Editing an antibody Fv against a Bacillaceae DUF3168 protein

The starting design is an antibody Fv that sits on a helical stretch of its target, a DUF3168 domain-containing protein from Bacillaceae, and on the loop that follows it. All structures and outcomes here are computed predictions, untested by experiment. Residues are numbered sequentially along each chain, and the binder's are marked heavy or light.

Target sequence: MKLPINVVYDLLMNASEITSMINPDMIFKLYVPEEYHQIEHLPIVRINEISDYQEGFASDMPFSFVCSVQVDVWASTSKTLEQIQTVMDKLMAQNEWAQYSGGIDSDPDFNNTPRMYRRYRTTQQIDFN

Starting design: VH: EVQLVQSGAEVKKPGASVKVSCKASGYTLSKEILYWVRQAPGQGLEWIGEIRLGVNKINFNEKFKSRATLTVDTSTSTAYLELSSLRSEDTAVYYCARHYNAGYWGQGTLVTVSS VL: DIQMTQSPSSLSASVGDRVTITCKASQNIDLNVAWFQQKPGKAPKGLIRSADILESGVPSRFSGSGSGTDFTLTISSLQPEDFATYYCQQYYSSPSTFGQGTKVEIK

Folding the sequences together gives this model.
């Protein structure tokens, strides 16, 4: 099985609607390298895994997991974050990743840059065969 | 600040091949999406294909798929378009461009195909 | 293939005029439109991406709008250096396609 962060990374990188708004070089898994903590690189995306959850199982049905991914976006303005949110949520929903949490704050460790986070989840079934 | 610098003009005979280079200056090609477009004399812009480095995917206009090859040499930050079995209607200026921040097209490479 | 139809094919305008160029897609392409300027003998230059996002270094008199099938490039106050041919591009589906161009001439 592909790691959830790799699934989401590939979805973003294959979507021209995303890569027209965000430099593909600025889409990272796990962490943003220190040399890119500069305002001229905005917008920046980071994809993190949130813990997988086992959901119970119905009689005669295989186990399933809830896979959750957080996508962080830093941008120079909240308007840019809103534009990215709209396109990203649509892309993720079209690929069966449901948005279930999100927010906007500022990042004191990055010049108080506006940051949006979006949490997406999907259910994967475990094939024991 | 970022430039795409293409190779010089070429004159070819029908049936030959041409390889046009596009070198990135001011940054390194790593996860870029580069596409190629041509413009025949007096005509509009025609998309040839693209290379998506971050996911190792190449998409072609079906018109060119049998004759075109797109490659990238990451060590030199240089992209290449090779077009084989040239015909006179392939006479055009060939451009490389970035998908993101498309203000930075290459300067163009004139390819002339004549007997 | 998605067809992009520009209107008008050409126009004449005076310095200071507001110029509007439209582009119609043959199907819904959401916001997947870019706009380019090409001067004679030069490579195209990107102006707008994602229908309304201004490329870096492009003067603020340029703006884009639209979604779905109908898109507009606007020059709020035409300048002498804006004499050029303008193209729209869809990148919603492969192959990417361009409009036929709009030539802007200064009176």
């Amino acid at each position: 099985m592909k790691l959830p962060i790799n699934v989401v990374y590939d979805l973003l990188m294959n979507a021209s609607e995303i890569t027209s708004m965000i430099n593909p070089d600025m889409i990272f898994k796990l962490y943003v390298p220190e040399e890119y903590h500069q305002i001229e690189h905005l917008p920046i995306v980071r994809i993190n895994e949130i813990s997988d959850y086992q959901e119970g199982f119905a009689s005669d049905m295989p186990f399933s997991f809830v896979c959750s991914v957080q996508v962080d976006v830093w941008a120079s303005t909240s308007k840019t974050l809103e534009q990215i949110q709209t396109v990203m949520d649509k892309l993720m929903a079209q690929n069966e990743w449901a948005q279930y949490s999100g927010g906007i704050d500022s990042d004191p460790d990055f010049n108080n840059t506006p940051r949006m986070y979006r949490r997406y989840r999907t259910t994967q079934q475990i094939d024991f065969n | 600040e970022v430039q795409l610098v293409q190779s010089g003009a070429e004159v070819k005979k029908p049936g030959a091949s041409v390889k046009v280079s596009c070198k990135a200056s001011g940054y390194t090609l790593s996860k870029e999406i580069l596409y190629w477009v041509r413009q025949a004399p007096g005509q509009g812009l025609e998309w040839i294909g693209e290379i998506r480095l971050g996911v190792n995917k190449i998409n072609f206009n079906e018109k060119f798929k049998s004759r075109a090859t797109l490659t990238v040499d990451t060590s030199t930050s240089t992209a290449y378009l090779e077009l084989s079995s040239l015909r006179s209607e392939d006479t055009a200026v060939y451009y490389c461009a970035r998908h993101y921040n498309a203000g930075y097209w290459g300067q163009g490479t004139l390819v002339t195909v004549s007997s | 293939d998605i067809q992009m139809t520009q209107s008008p094919s050409s126009l004449s305008a005076s310095v200071g005029d507001r110029v509007t160029i439209t582009c119609k897609a043959s199907q819904n392409i959401d916001l997947n439109v870019a706009w380019f300027q090409q001067k004679p003998g030069k490579a195209p230059k990107g102006l707008i991406r994602s229908a309304d996002i201004l490329e870096s270094g492009v003067p603020s008199r340029f703006s884009g709008s639209g979604s779905g099938t109908d898109f507009t490039l606007t020059i709020s106050s035409l300048q002498p250096e804006d004499f050029a041919t303008y193209y729209c591009q869809q990148y919603y589906s492969s192959p990417s396609t361009f409009g036929q161009g709009t030539k802007v001439e200064i009176k």

Heavy His99 in CDR-H3 hydrogen-bonds to target Thr19 and to the backbone of Ser16 and Ser20, while heavy Tyr100 lies along target residues Ser20 to Pro24. Heavy Ser30, Lys31 and Ile33 gather around the target's Pro24–Asp25 loop, and heavy Arg52 and Val55 meet target Met13 and Asn14. Light Arg49, Ser50 and Tyr91 all hydrogen-bond to target Ser20, light Asn32 rests against target Glu17, and light Asp30 forms a salt bridge with target Lys90.

Each candidate is made from the template, the best design so far, and compared with it. The starting design is the first template.

The first candidate carries light Ser50→His, and the modelled interface improves. The serine in CDR-L2 offers a hydrogen bond to target Ser20, whereas the histidine packs against target Met21. A ring reaches farther than a hydroxyl and presents a flat face to the methionine, which probably accounts for the gain. This candidate becomes the template.

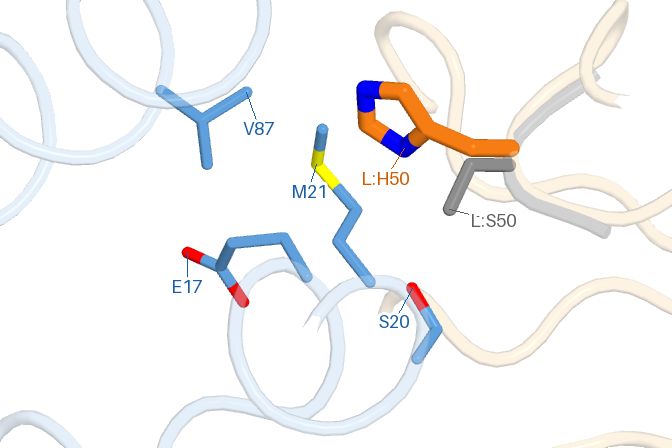
Light Ser50→His, with the old side chain in gray, the new one in orange, and target Glu17, Ser20, Met21 and Val87 in blue. Throughout, dashed lines are the polar contacts of just the one model drawn; the description keeps to bonds found in a majority of the models.

Heavy Thr28→Arg + Lys31→Ile + Tyr100→Ile gives a far poorer predicted binder, which cannot be placed reliably on the target. In the template, heavy Thr28 only grazes target Asp25, but heavy Lys31 packs against target Met13, Pro24 and Asp25 and hydrogen-bonds to the backbone of Ile27. Isoleucine has no side-chain donor for that bond, nor the breadth of heavy Tyr100. The loss cannot be assigned to one edit, and none is kept.

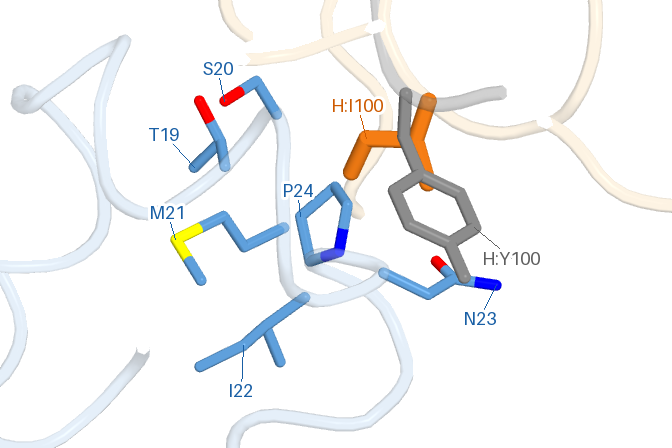
Heavy Tyr100→Ile laid onto the template's pose, with target residues Thr19 to Pro24.

With heavy Tyr100→Leu alone, predicted affinity decreases sharply, and the binding position is again uncertain. The tyrosine spans target Ser20, Met21, Ile22, Asn23 and Pro24, where the helix gives way to the loop. Leucine is hydrophobic but shorter and branched, which suggests that nonpolar character alone cannot substitute for a broad ring. The tyrosine stays.

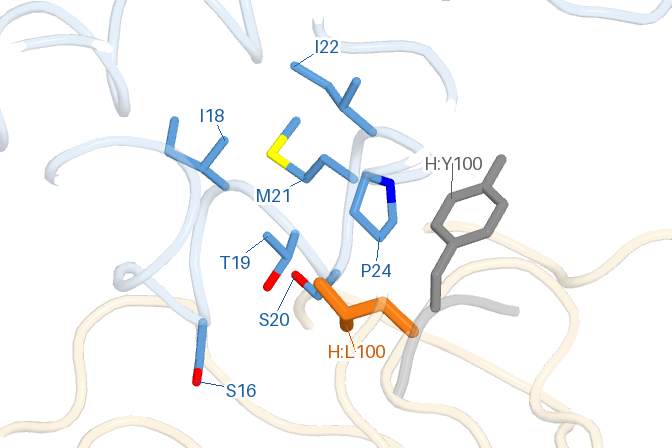
Heavy Tyr100→Leu laid onto the template's pose, with target Thr19, Ser20, Met21, Ile22 and Pro24.

Heavy Ile33→Val + heavy His99→Asp + light Tyr91→Phe brings a large predicted loss, with no dependable model of the complex. Valine shortens a side chain that packs on target Thr19 and Pro24. Aspartate puts a negative charge where histidine bonds to the target helix, and phenylalanine lacks the hydroxyl that reaches target Ser20. Any of these could contribute, and all three are dropped.

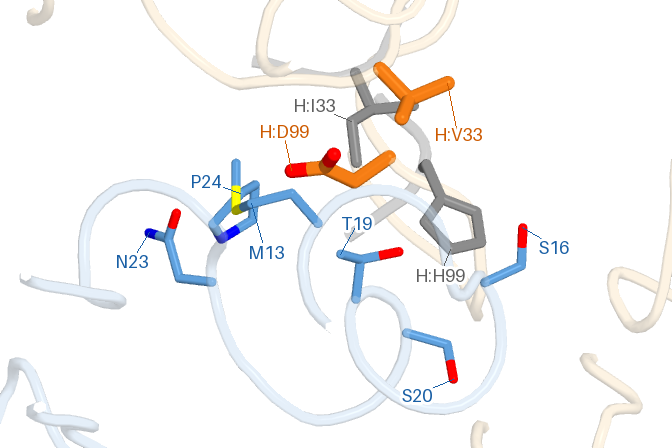
Heavy His99→Asp and Ile33→Val laid onto the template's pose, with target Ser16, Thr19, Ser20 and Pro24.

Heavy Thr28→Leu leaves predicted affinity essentially unchanged. The threonine merely brushes target Asp25, and the leucine makes no lasting contact. At the rim of the interface, extra hydrophobic surface seems to have nothing to pack against. The template is retained.

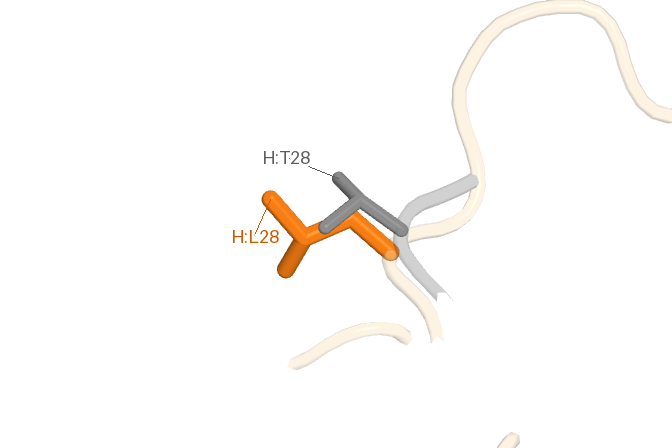
Heavy Thr28→Leu, with no target residue near enough to be drawn.

The candidate with heavy Tyr100→Lys is predicted to bind much worse, and its position on the target is unresolved. Lysine has length, but it is narrow, flexible and charged. It is probably a poor cover for the uncharged stretch from target Ser20 to Pro24 that the ring lies on. The edit is discarded.

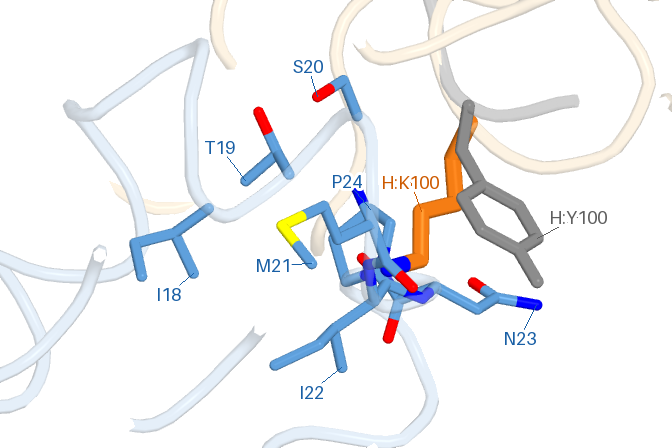
Heavy Tyr100→Lys laid onto the template's pose, with target residues Ile18 to Pro24.

On heavy Val55→Ala, the modelled interface deteriorates. In the template this CDR-H2 valine packs against target Asp10, Met13 and Asn14, while alanine no longer reaches Asp10. Two hydrogen bonds also disappear elsewhere, from the backbone of heavy Lys31 to target Asp25 and from heavy His99 to the backbone of target Ser20. Bulk here may help seat the neighbouring loops, and the valine stays.

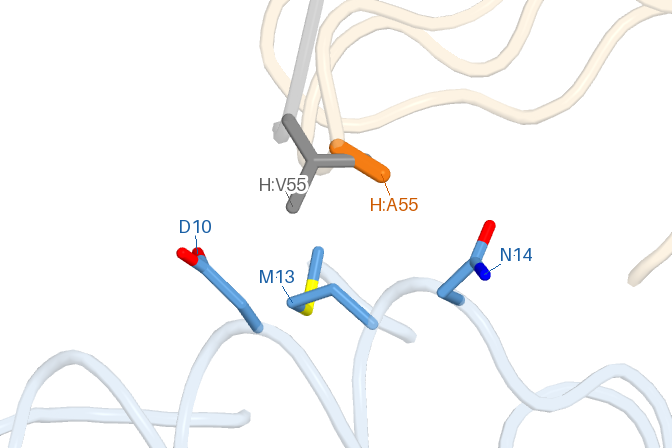
Heavy Val55→Ala beside target Asp10, Met13 and Asn14.

Heavy Ser30→Arg makes a better predicted binder. The serine's hydrogen bond to target Asp25 gives way to packing by the arginine, and heavy Glu32 no longer lies close to that same aspartate. No salt bridge appears, but a positive side chain and the separation of two negative ones plausibly both suit this acidic spot. This candidate is the new template.

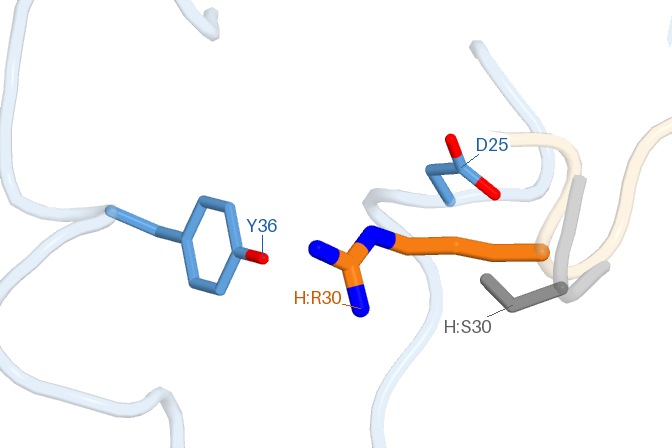
Heavy Ser30→Arg with target Asp25 and Tyr36.

Heavy Ile58→Leu produces neither a predicted gain nor a loss. Although the position belongs to CDR-H2, neither isomer keeps in contact with the target, so the change in branching appears to matter little. The template stands.

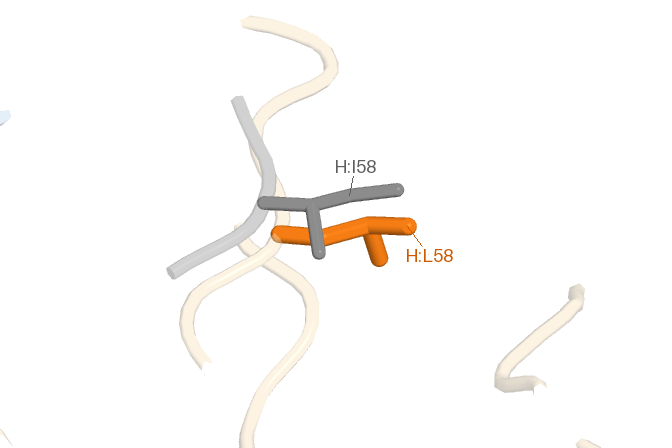
Heavy Ile58→Leu, with no target residue within drawing range.

Heavy Tyr100→Thr causes a steep decrease in predicted affinity. Where the tyrosine covers target Ser20 through Pro24, the small threonine only skims target Thr19 and Ser20. Light Asn32 also loses its packing against target Glu17. A hydroxyl on a short side chain apparently cannot replace the ring's surface, in keeping with the leucine and lysine results. The edit is not kept.

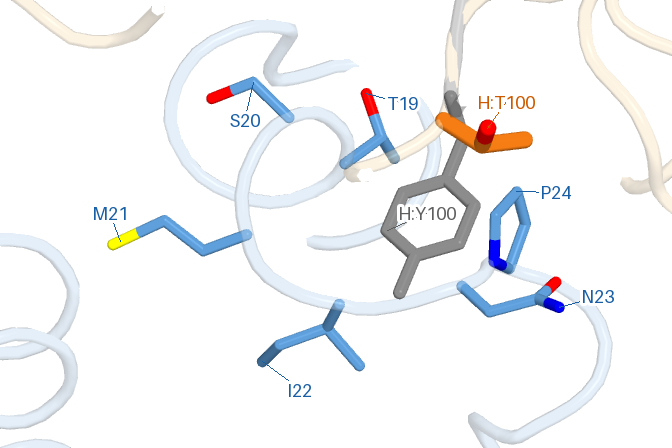
Heavy Tyr100→Thr with target residues Thr19 to Pro24.

A candidate with heavy Thr28→His is predicted to bind about as well as the template. Like leucine before it, histidine gives up the faint touch on target Asp25 and finds no steady partner. The position seems tolerant because it contributes so little, and threonine remains.

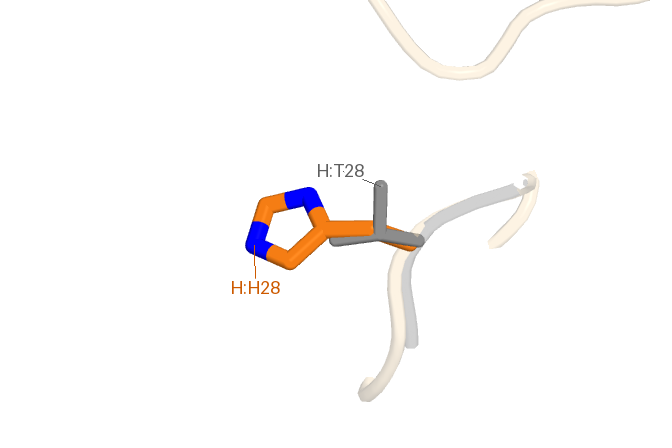
Heavy Thr28→His, with no target residue close enough to show.

With heavy Lys57→His, the modelled interface deteriorates markedly. Both side chains make only glancing contact with target Asn14, so the contacts do not explain the loss. Lysine's reach or positive charge may matter, though this is conjecture. The lysine is retained.

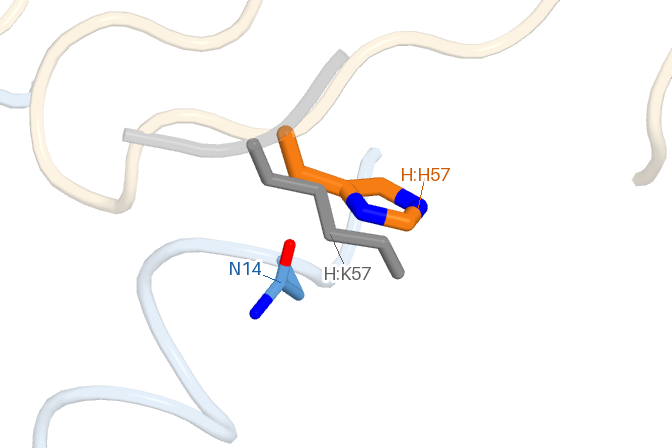
Heavy Lys57→His beside target Asn14.

Heavy Val55→Ile + heavy Ile58→Leu + light Ser94→Asn yields a predicted gain. In the current template the valine packs on target Asp10 and Met13, and the larger isoleucine takes in Asn14 as well. Heavy Lys57 gains a hydrogen bond to target Asn14, and light Arg49 now packs on target Ser20. The other two edited positions have no steady target contact before or after, and heavy Ile58→Leu was neutral alone. Fuller packing at heavy position 55 would fit the loss seen with alanine, but no candidate isolates the isoleucine. All three edits pass into the new template.

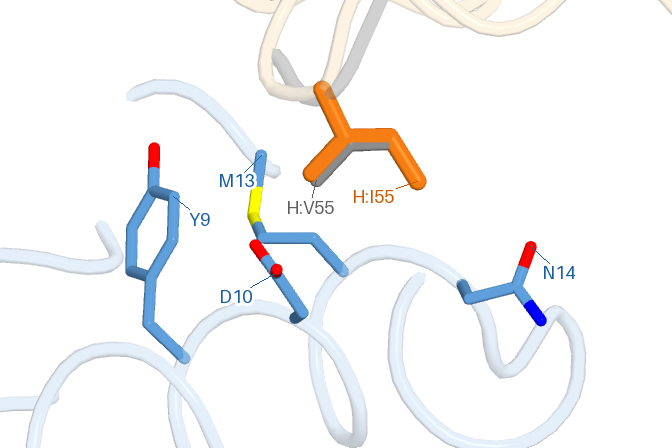
Heavy Val55→Ile with target Tyr9, Asp10, Met13 and Asn14.

Heavy Arg52→Asp is predicted to bind far worse, and no trustworthy arrangement of the complex emerges. The arginine hydrogen-bonds to target Ser16, Thr19 and the backbone of Met13, and packs against Asn14. Aspartate is much shorter, opposite in charge and unable to donate to a backbone carbonyl, so it probably cannot sustain this network. The arginine stays.

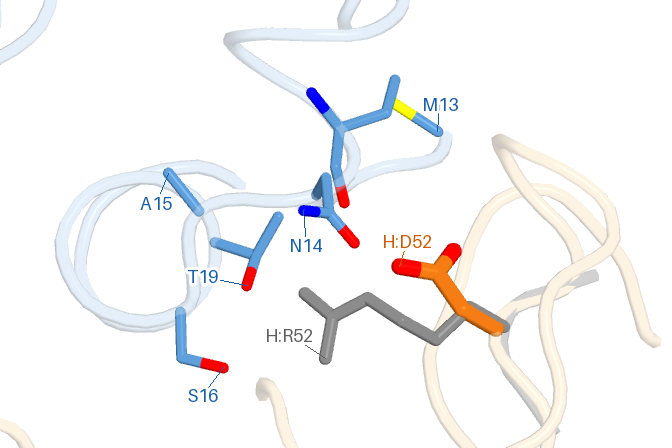
Heavy Arg52→Asp laid onto the template's pose, with target Met13, Asn14, Ser16 and Thr19.

For heavy Lys31→Pro + light Arg49→Ser + light Tyr91→Phe, predicted affinity decreases greatly, and the placement becomes unreliable. Proline constrains CDR-H1 and removes the amine that bonds to the backbone of target Ile27. The light edits remove two hydrogen-bonding groups around target Ser20, one from the framework and one from CDR-L3. Their separate costs are unknown, and the template is unchanged.

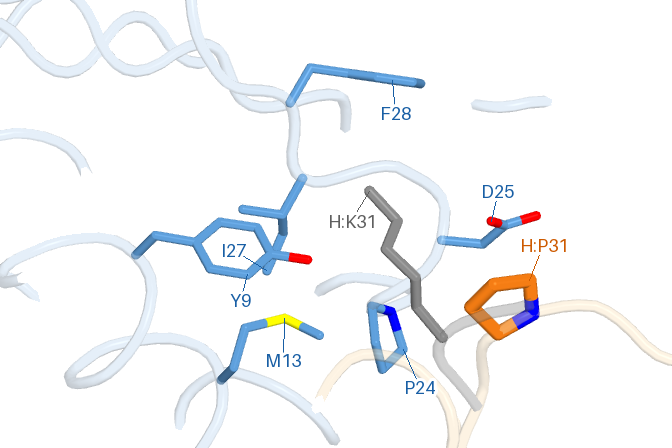
Heavy Lys31→Pro with target Met13, Pro24, Asp25 and Ile27.

Heavy Arg30→Tyr + heavy Ile33→Asp + light Arg49→Ser gives a much poorer predicted binder with no well-defined position on the target. The edits remove the positive charge beside target Asp25, put a carboxylate where isoleucine packs on target Thr19, and shorten the side chain that reaches the backbone of target Ser20. Each is a plausible liability, but they cannot be separated here. None is carried forward.

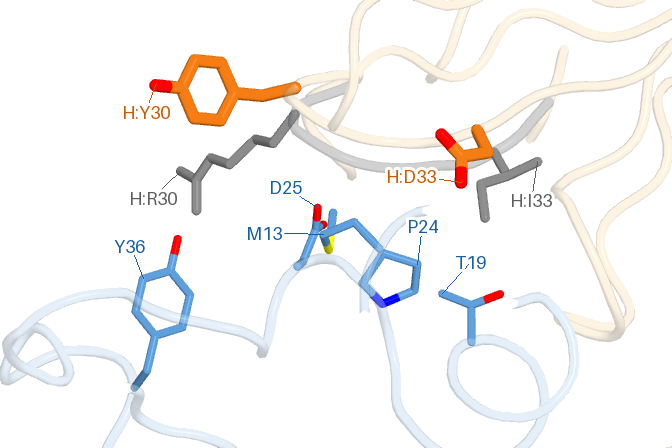
Heavy Ile33→Asp and Arg30→Tyr laid onto the template's pose, with target Thr19, Pro24, Asp25 and Tyr36.

Heavy His99→Asn results in a large predicted loss. Histidine packs on and hydrogen-bonds to target Ser16, Thr19 and Ser20, whereas asparagine packs only on target Pro24. Heavy Arg52 loses its bond to target Thr19, heavy Tyr100 slips off target Ser20 and Met21, and heavy Glu32 moves back near target Asp25. New packing between heavy Asn101 and target Ser20 does not compensate. The ring's shape, as well as its polarity, seems to hold the loops in register, and histidine is kept.

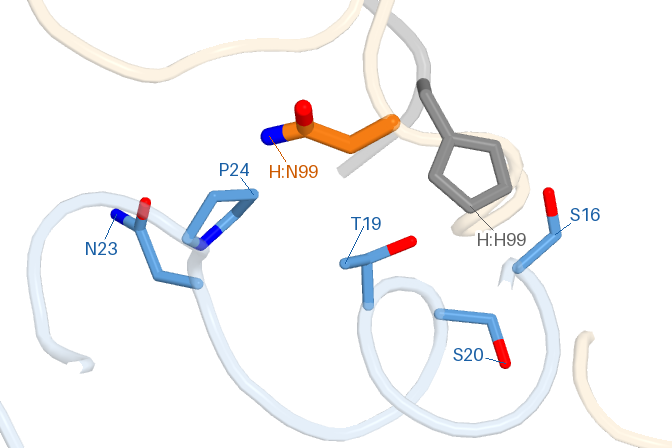
Heavy His99→Asn with target Ser16, Thr19, Ser20 and Pro24.

The best design overall is the template carrying heavy Ser30→Arg + Val55→Ile + Ile58→Leu and light Ser50→His + Ser94→Asn. It is predicted to bind far better than the starting design, and its interface is modelled with confidence. In this complex light His50 packs on target Glu17 and Met21 and also hydrogen-bonds to Ser20, while light Ile53 adds packing on target Met21.

Final design: VH: EVQLVQSGAEVKKPGASVKVSCKASGYTLRKEILYWVRQAPGQGLEWIGEIRLGINKLNFNEKFKSRATLTVDTSTSTAYLELSSLRSEDTAVYYCARHYNAGYWGQGTLVTVSS VL: DIQMTQSPSSLSASVGDRVTITCKASQNIDLNVAWFQQKPGKAPKGLIRHADILESGVPSRFSGSGSGTDFTLTISSLQPEDFATYYCQQYYSNPSTFGQGTKVEIK

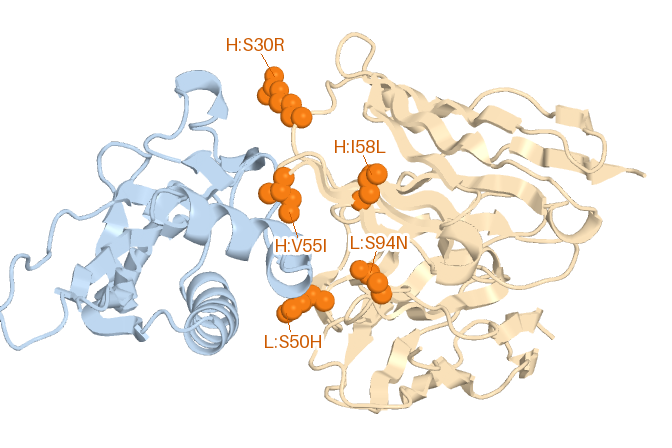
The whole final complex, with the target in pale blue, the binder in pale orange and the side chains that differ from the start as orange spheres.

The predictions favor a binder centred on three heavy residues. Tyr100 supplies a broad aromatic ring across target Ser20 to Pro24, His99 a hydrogen-bonding ring against target Ser16, Thr19 and Ser20, and Arg52 a long, positive donor reaching from target Met13 to Thr19. Around this core they favor histidine at light 50 against target Met21, arginine at heavy 30 beside target Asp25, a branched hydrophobic side chain at heavy 55 over target Asp10, Met13 and Asn14, and lysine at heavy 57. Heavy Lys31 and Ile33 and light Arg49 and Tyr91 also seem worth preserving, though they are edited only in combinations.

The changes to avoid, on these predictions, are replacing either CDR-H3 ring with a non-aromatic side chain, reversing the charge at heavy 52, shrinking heavy 55 and putting histidine at heavy 57. Bringing a negative charge close to target Asp25 is probably unhelpful too. Heavy positions 28 and 58 accept the substitutions tried but show no predicted gain from them.